The target is an antitoxin from Enterobacterales.

Target sequence: MTIMKTKYIVIIQRAWRNDSGIGIIYSSDQIGFDKRDKAIAHGFKLGEGDDFNIGVLVNDRLVSIDWMNKPVDTEPHVLREAEEQLCLI

Starting nanobody, numbered sequentially along the chain: QVQLVESGGGLVQAGGSLRLSCAASGSTFSLNVMGWYRQAPGKQRDFLAVITRDGTAYYADSVKGRFTISRDNAKNTAYLQMNSLKVEDTAVYYCAAVEGDYDSRFYWGQGTQVTVSS

Predicted complex (target, then binder):
Amino acid sequence: MTIMKTKYIVIIQRAWRNDSGIGIIYSSDQIGFDKRDKAIAHGFKLGEGDDFNIGVLVNDRLVSIDWMNKPVDTEPHVLREAEEQLCLI
Amino acid sequence: QVQLVESGGGLVQAGGSLRLSCAASGSTFSLNVMGWYRQAPGKQRDFLAVITRDGTAYYADSVKGRFTISRDNAKNTAYLQMNSLKVEDTAVYYCAAVEGDYDSRFYWGQGTQVTVSS
Repeated sequence: MTIMKTKYIVIIQRAWRNDSGIGIIYSSDQIGFDKRDKAIAHGFKLGEGDDFNIGVLVNDRLVSIDWMNKPVDTEPHVLREAEEQLCLI
Repeated sequence: QVQLVESGGGLVQAGGSLRLSCAASGSTFSLNVMGWYRQAPGKQRDFLAVITRDGTAYYADSVKGRFTISRDNAKNTAYLQMNSLKVEDTAVYYCAAVEGDYDSRFYWGQGTQVTVSS
């Protein structure tokens, strides 16, 4: 039986807009926590009023982007985009 | 558009207690997250605590067990109860708040001075 290994990272999302279009830039210091509340506290420590999200990694794959404890994005294309930008894959 | 006003700062002896308040006003429906930071002279602003709308609190390790955050949703007010104060707690304390769930900006108060004397 495979043990599910869950880690939490802080993800900063920044919207961008210019003459070429609009989109989202994902960034992270990629410090992993075994507890969600530790990741949340870390996010508030890093941010000076900027929004952050919690990336939920299961077996090193991003399965959810959460606001605090509420999933806000679980769509595979969004998660893959975030993984690519964060160099997780 | 949202304004945060801190109160309750002042001078207190080490070992003492102080309760800070942060009242939110302006054109807001409700604040999702309210919280507290502090900044001592020459230091970076430090995260202390936040509390969500449902009452779940998250604390910096440095203040766990001594500080308690709470909120009154009907008044859009957050409180920071600070116990067992130390000289190193001397700082300007800032309220912060987030309106809504996503794509929300942080609002900051003007700060209130807390001075802990030995």

All structures and changes in binding described here come from computation, and none has been checked by experiment.

## Round 1: positions 33 and 102

The binder's V33, in CDR1, touches target F44 and W67, while its Y102, in CDR3, touches W67 and V72. Are V to I at position 33 and Y to F at position 102 together expected to enhance or reduce affinity?

Result: Neither is expected, so the starting design remains the reference for comparison. I33 additionally reaches target M68, while F102 keeps only V72. These conservative edits may matter little or cancel out.

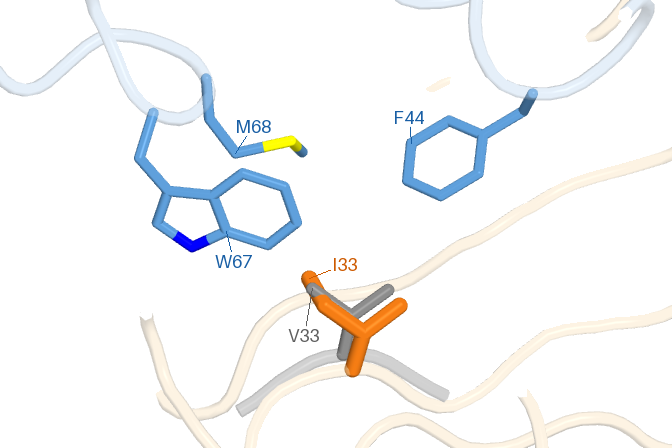
V to I at position 33 near target F44, W67 and M68, with the old side chain gray, the new one orange and target residues blue. Dashes in these pictures mark polar contacts in a single prediction; the discussion ignores those that don't recur across predictions.

## Round 2: positions 102 and 104

In CDR3, Y102 lies against target W67 and V72, and S104 only grazes target D51. If we introduce Y to N at position 102 and S to K at position 104, does predicted binding go down?

Result: No, it goes up, and both edits enter the reference. N102 makes no lasting contact, but K104 lies along target W67 and hydrogen-bonds to N53 and the F52 backbone. Binder N32 also gains a hydrogen bond to W67. Lysine's reach is a plausible explanation, though this round cannot separate the edits.

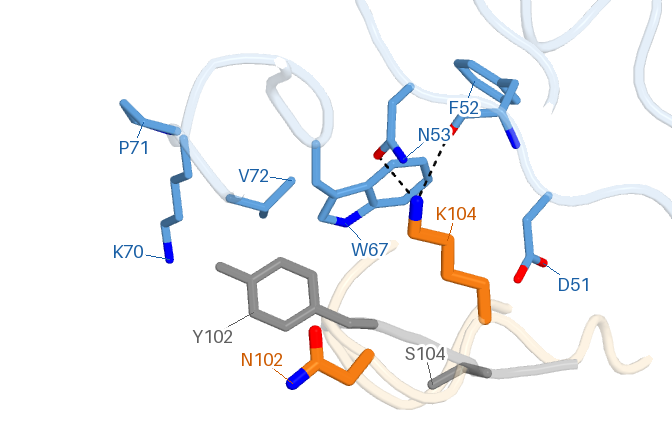
S to K at position 104 and Y to N at position 102, with target D51, F52, N53, W67 and V72.

## Round 3: position 104

The binder's K104 now engages target F52, N53 and W67. Does K to N at position 104 sacrifice predicted binding strength?

Result: Yes, a great deal of it. The variant cannot be placed reliably on the target. Asparagine can form hydrogen bonds, but probably misses lysine's length and positive charge.

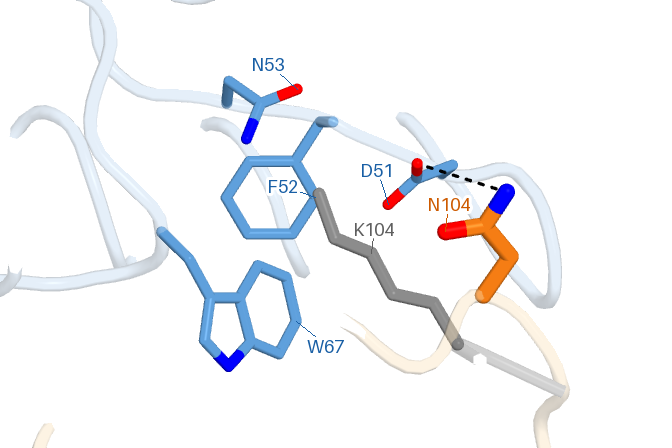
K to N at position 104, with target D51, F52, N53 and W67.

## Round 4: position 102

The binder's N102 has no persistent partner on the target. With N to F at position 102, is the variant predicted to bind less well than the reference?

Result: No, it is predicted to bind better, and becomes the reference. F102 meets target V72, and binder D101 gains a salt bridge to K70. Burying hydrophobic surface against valine probably helps outweigh contacts lost by binder N32, K104 and F106.

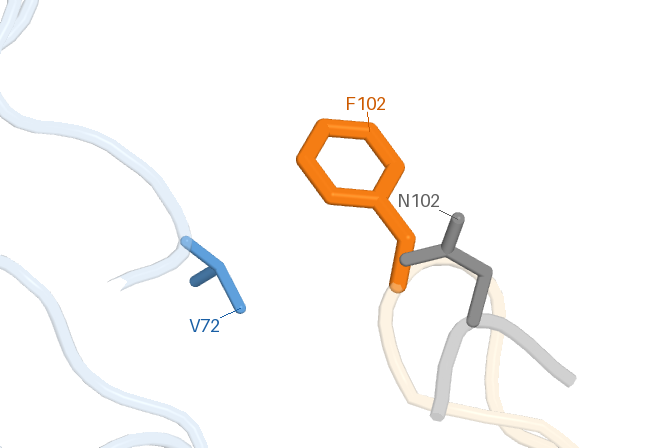
N to F at position 102, beside target V72.

## Round 5: position 33

In CDR1, V33 currently touches target F44 and M68. Is V to P at position 33 expected to enhance or reduce affinity?

Result: It is expected to do neither, and V33 stays. P33 keeps those partners and adds W67, while binder D101 loses its salt bridge. Proline, also compact and nonpolar, seems an adequate substitute.

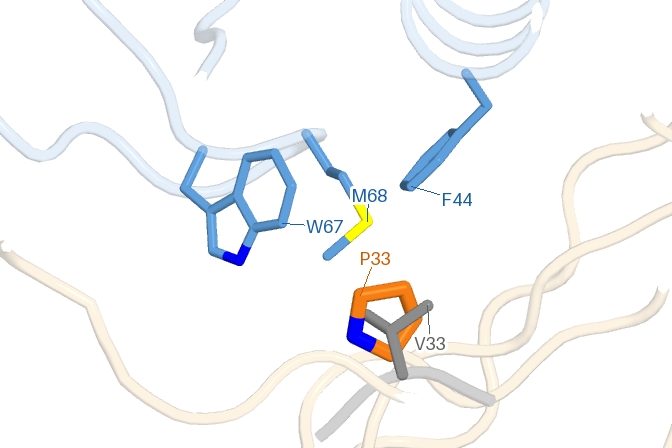
V to P at position 33, with target F44, W67 and M68.

## Round 6: position 104

In this reference, K104 forms a salt bridge with target D51, hydrogen-bonds to N53 and rests against W67. If we introduce K to I at position 104, does predicted binding go down?

Result: Yes, it drops sharply. The binder settles differently, with I104 touching D51 and W67 but making neither polar bond. Since asparagine also fares badly, the site appears to need a long chain with a positive tip.

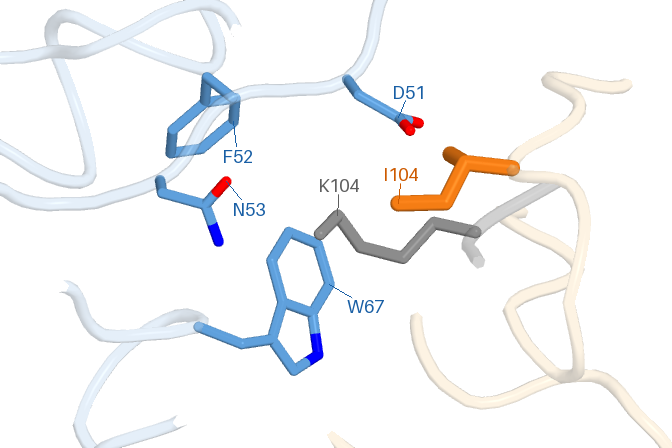
K to I at position 104, with target D51, F52, N53 and W67.

## Round 7: position 106

The CDR3 residue F106 rests against G49 in a target loop. Does F to G at position 106 sacrifice predicted binding strength?

Result: Yes, severely, and no dependable binding arrangement emerges. Removing the ring probably leaves a gap, and glycine may also loosen CDR3.

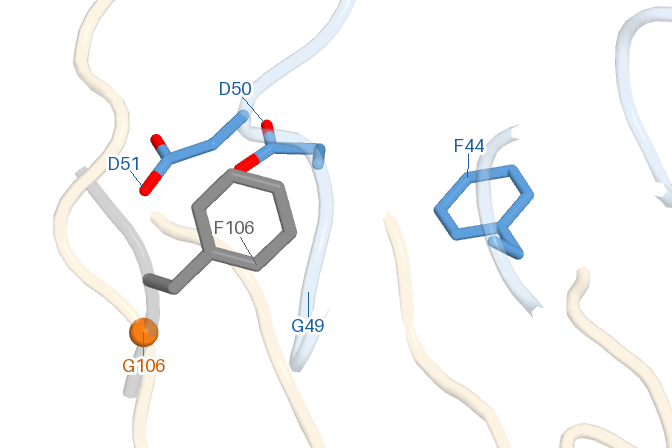
F to G at position 106, with target F44, G49, D50 and D51.

## Round 8: position 58

In CDR2, Y58 spans target D37 and I40, on a helix, and M68, in a loop. With Y to N at position 58, is the variant predicted to bind less well than the reference?

Result: Yes, far less well, and its placement on the target becomes uncertain. Asparagine is probably too small and polar to cover isoleucine and methionine as the ring does.

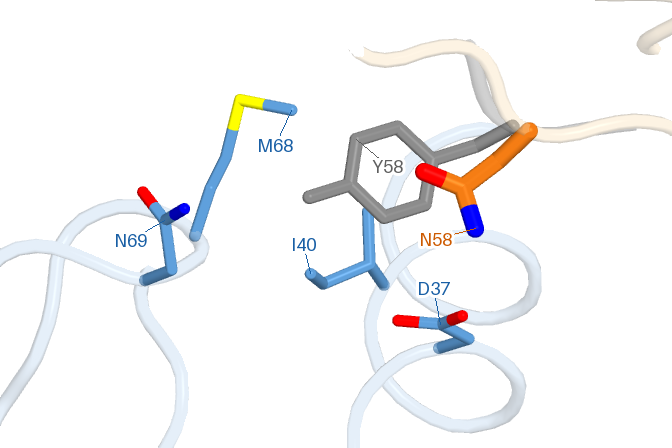
Y to N at position 58, with the variant laid onto the earlier design's pose near target D37, I40 and M68.

## Round 9: position 100

The binder's G100, in CDR3, only brushes target W67. Is G to K at position 100 expected to enhance or reduce affinity?

Result: It is expected to reduce affinity greatly. K100 contacts W67 but brings a positive charge near target K70, and binder D101 loses its hold on both. Repulsion may contribute, as may the loss of glycine's small size and flexibility.

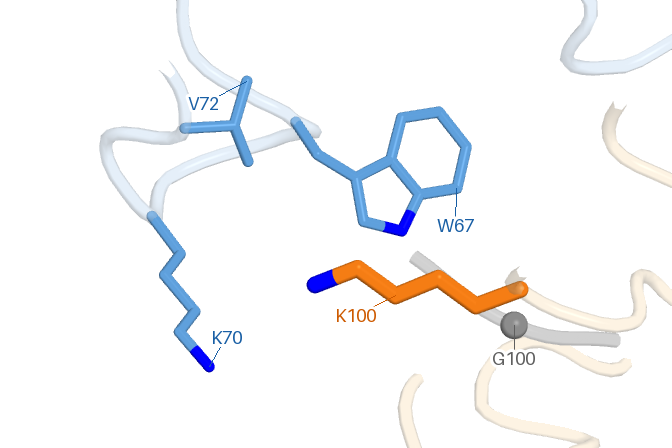
G to K at position 100, with target W67, K70 and V72.

## Round 10: positions 102 and 104

The binder's F102 touches target V72, while K104 engages D51, N53 and W67. If we introduce F to N at position 102 and K to T at position 104, does predicted binding go down?

Result: Yes, it falls steeply. N102 leaves V72 and only skims D51, and T104 touches D51 without a salt bridge. Both edits probably cost something, since earlier rounds favor phenylalanine over asparagine at 102 and lysine at 104.

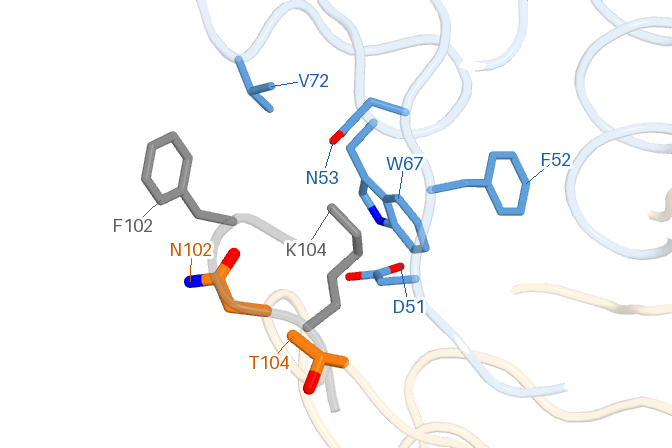
K to T at position 104 and F to N at position 102, with target D51, N53, W67 and V72.

## Round 11: position 102

The ring of binder F102 sits against V72 on a target strand. Does F to I at position 102 sacrifice predicted binding strength?

Result: No, strength is about preserved, and the reference keeps F102. I102 also contacts V72, suggesting that hydrophobic character matters more than an aromatic ring here.

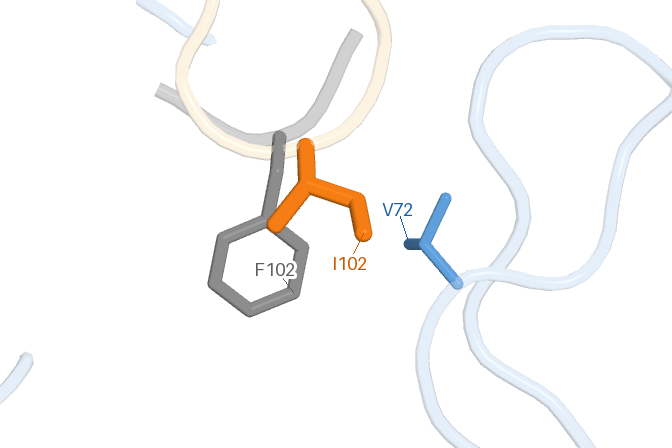
F to I at position 102, beside target V72.

## Round 12: position 106

The binder's F106 covers target G49. With F to Q at position 106, is the variant predicted to bind less well than the reference?

Result: Yes, much less well. Q106 hydrogen-bonds to the G49 backbone, but the binder repositions and loses contacts with target W67, M68 and K70. Taken with the glycine variant, this suggests that the bulky ring helps seat the binder.

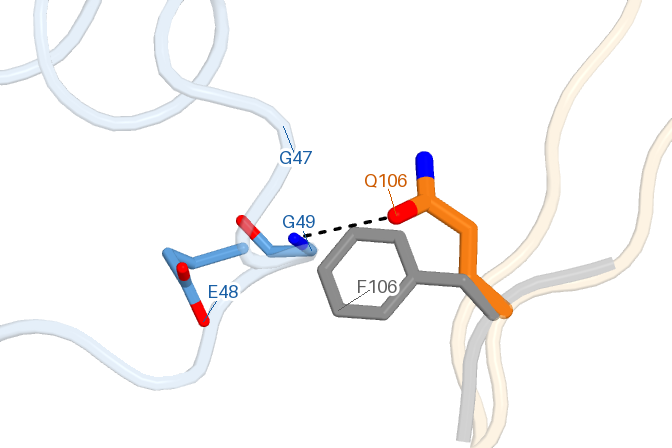
F to Q at position 106, with the old binder laid onto the new pose near target G47, E48 and G49.

## Round 13: position 50

In CDR2, V50 touches F44 on the target helix. Is V to M at position 50 expected to enhance or reduce affinity?

Result: It is expected to reduce affinity. M50 still touches F44, so the contacts do not explain the decline. The longer, more flexible chain may simply fit less neatly.

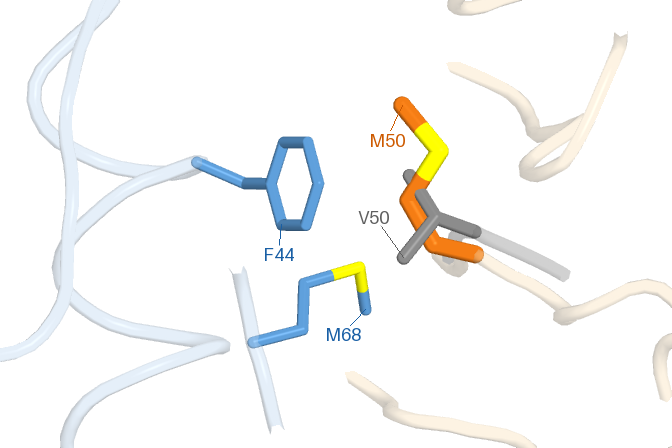
V to M at position 50, with target F44 and M68.

## Round 14: position 101

In CDR3, D101 leans on target W67 and forms a salt bridge with K70. If we introduce D to L at position 101, does predicted binding go down?

Result: No, it holds roughly steady, and D101 stays. L101 gives up the salt bridge but touches W67 and V72. Hydrophobic contact may compensate, or the bridge may be worth little.

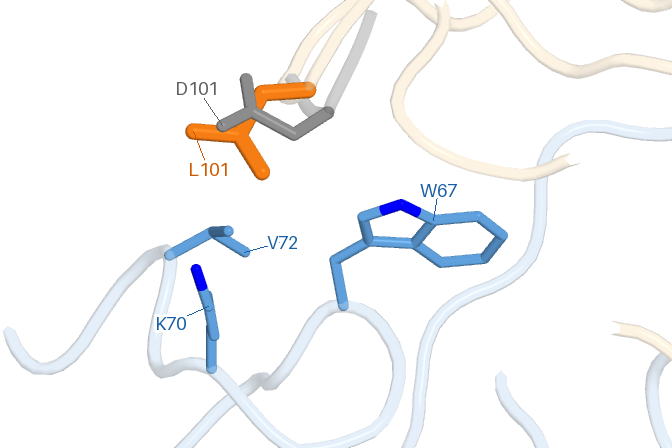
D to L at position 101, with target W67, K70 and V72.

## Round 15: position 50

The reference still has V50 against target F44. Does V to A at position 50 sacrifice predicted binding strength?

Result: Yes, some strength is sacrificed. A50 still reaches F44, but binder F47 loses target K45, and binder D101 loses W67 and K70. With both larger and smaller replacements faring worse, valine's size and branching seem well matched to this spot.

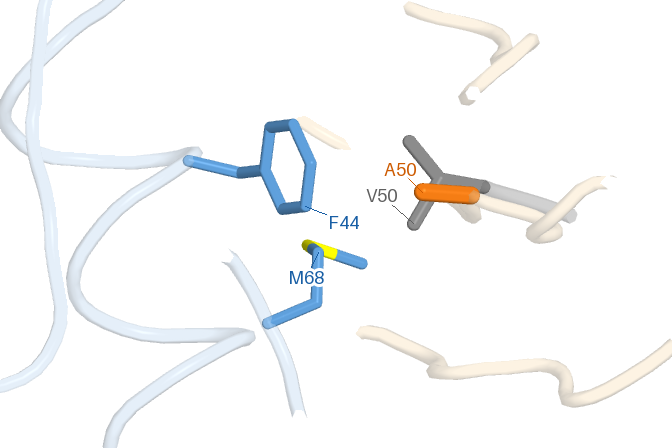
V to A at position 50, with target F44 and M68.

## Round 16: position 52

The binder's T52, in CDR2, touches target M68. With T to F at position 52, is the variant predicted to bind less well than the reference?

Result: Yes, by a wide margin. The new ring reaches target I40 as well as M68, but binder Y58 loses M68 and binder D101 loses W67 and K70. The added bulk probably crowds out existing contacts.

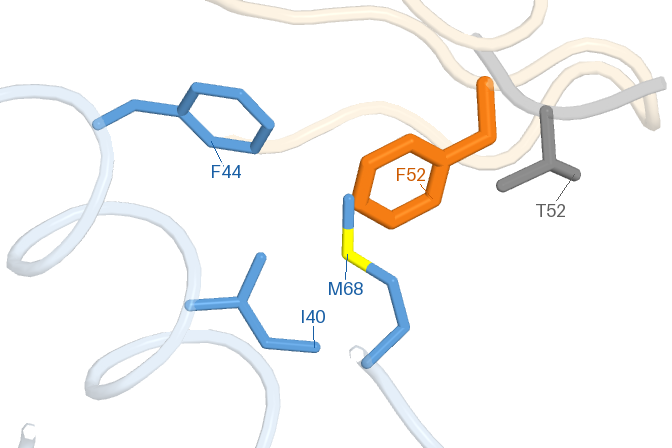
T to F at position 52, with target I40, F44 and M68.

## Round 17: position 103

The CDR3 residue D103 makes no consistent contact with the target. Is D to F at position 103 expected to enhance or reduce affinity?

Result: It is expected to enhance affinity, and the edit joins the reference. F103 settles against A15 and I24 on the target's strands, and binder F102 gains a backbone hydrogen bond to Q13, although D101 loses its salt bridge. Covering this nonpolar patch probably helps, as may removing a negative charge near target D51.

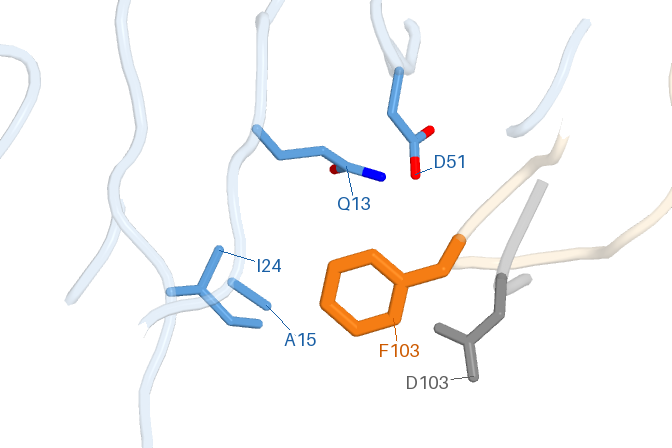
D to F at position 103, with target Q13, A15, I24 and D51.

## Round 18: positions 33 and 100

The binder's V33 now touches target F44, W67 and M68, while G100 just grazes W67. If we introduce V to L at position 33 and G to S at position 100, does predicted binding go down?

Result: Yes, it drops sharply. L33 loses M68 and S100 finds no stable partner, while binder V98 loses W67 and binder F102 loses Q13. The earlier tolerance at 33 and sensitivity at 100 hint that CDR3 needs its glycine, but neither edit is isolated.

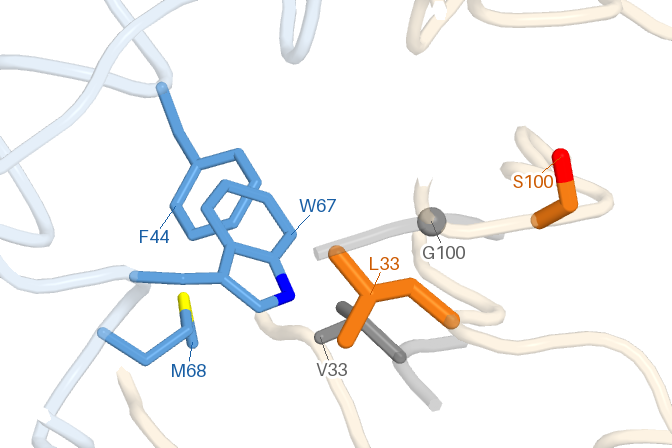
V to L at position 33 and G to S at position 100, with target F44, W67 and M68.

## What the predictions favor

The best design overall comes from round 17 and carries Y to F at position 102, D to F at position 103 and S to K at position 104. It is predicted to bind far better than the starting nanobody, with a confidently modelled interface.

Final sequence: QVQLVESGGGLVQAGGSLRLSCAASGSTFSLNVMGWYRQAPGKQRDFLAVITRDGTAYYADSVKGRFTISRDNAKNTAYLQMNSLKVEDTAVYYCAAVEGDFFKRFYWGQGTQVTVSS

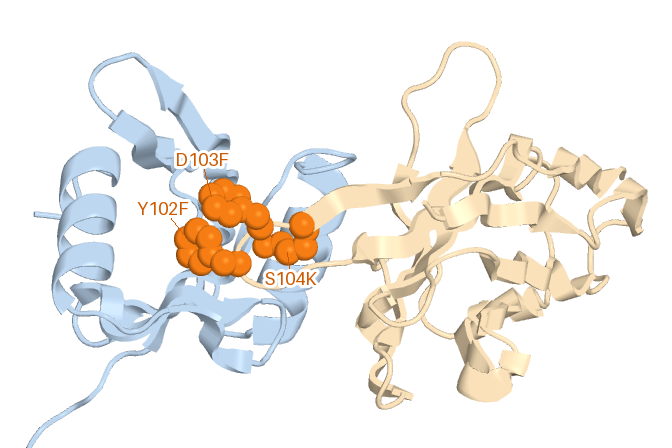
The whole final complex, with the target pale blue, the binder pale orange and side chains that differ from the start as orange spheres.

In CDR3, the predictions favor a long, positive side chain at 104, where lysine reaches target D51, F52, N53 and W67. They favor hydrophobic residues just before it: phenylalanine or isoleucine at 102 against V72, and phenylalanine at 103 against A15 and I24. The salt bridge from binder D101 appears dispensable.

Around the target helix, they favor keeping the binder's aromatic Y58 against I40 and M68, F106 against F44 and G49, and the snug V50 against F44. Position 33 suits a compact nonpolar residue such as valine or proline. Framework residues Y37, R45, F47, D61 and W108 also contact the target, though no round tests them.

The predictions argue against shorter, uncharged residues at 104, giving up the rings at 58 or 106, resizing V50, adding a bulky ring at 52, and replacing G100, particularly with a positive charge beside target K70.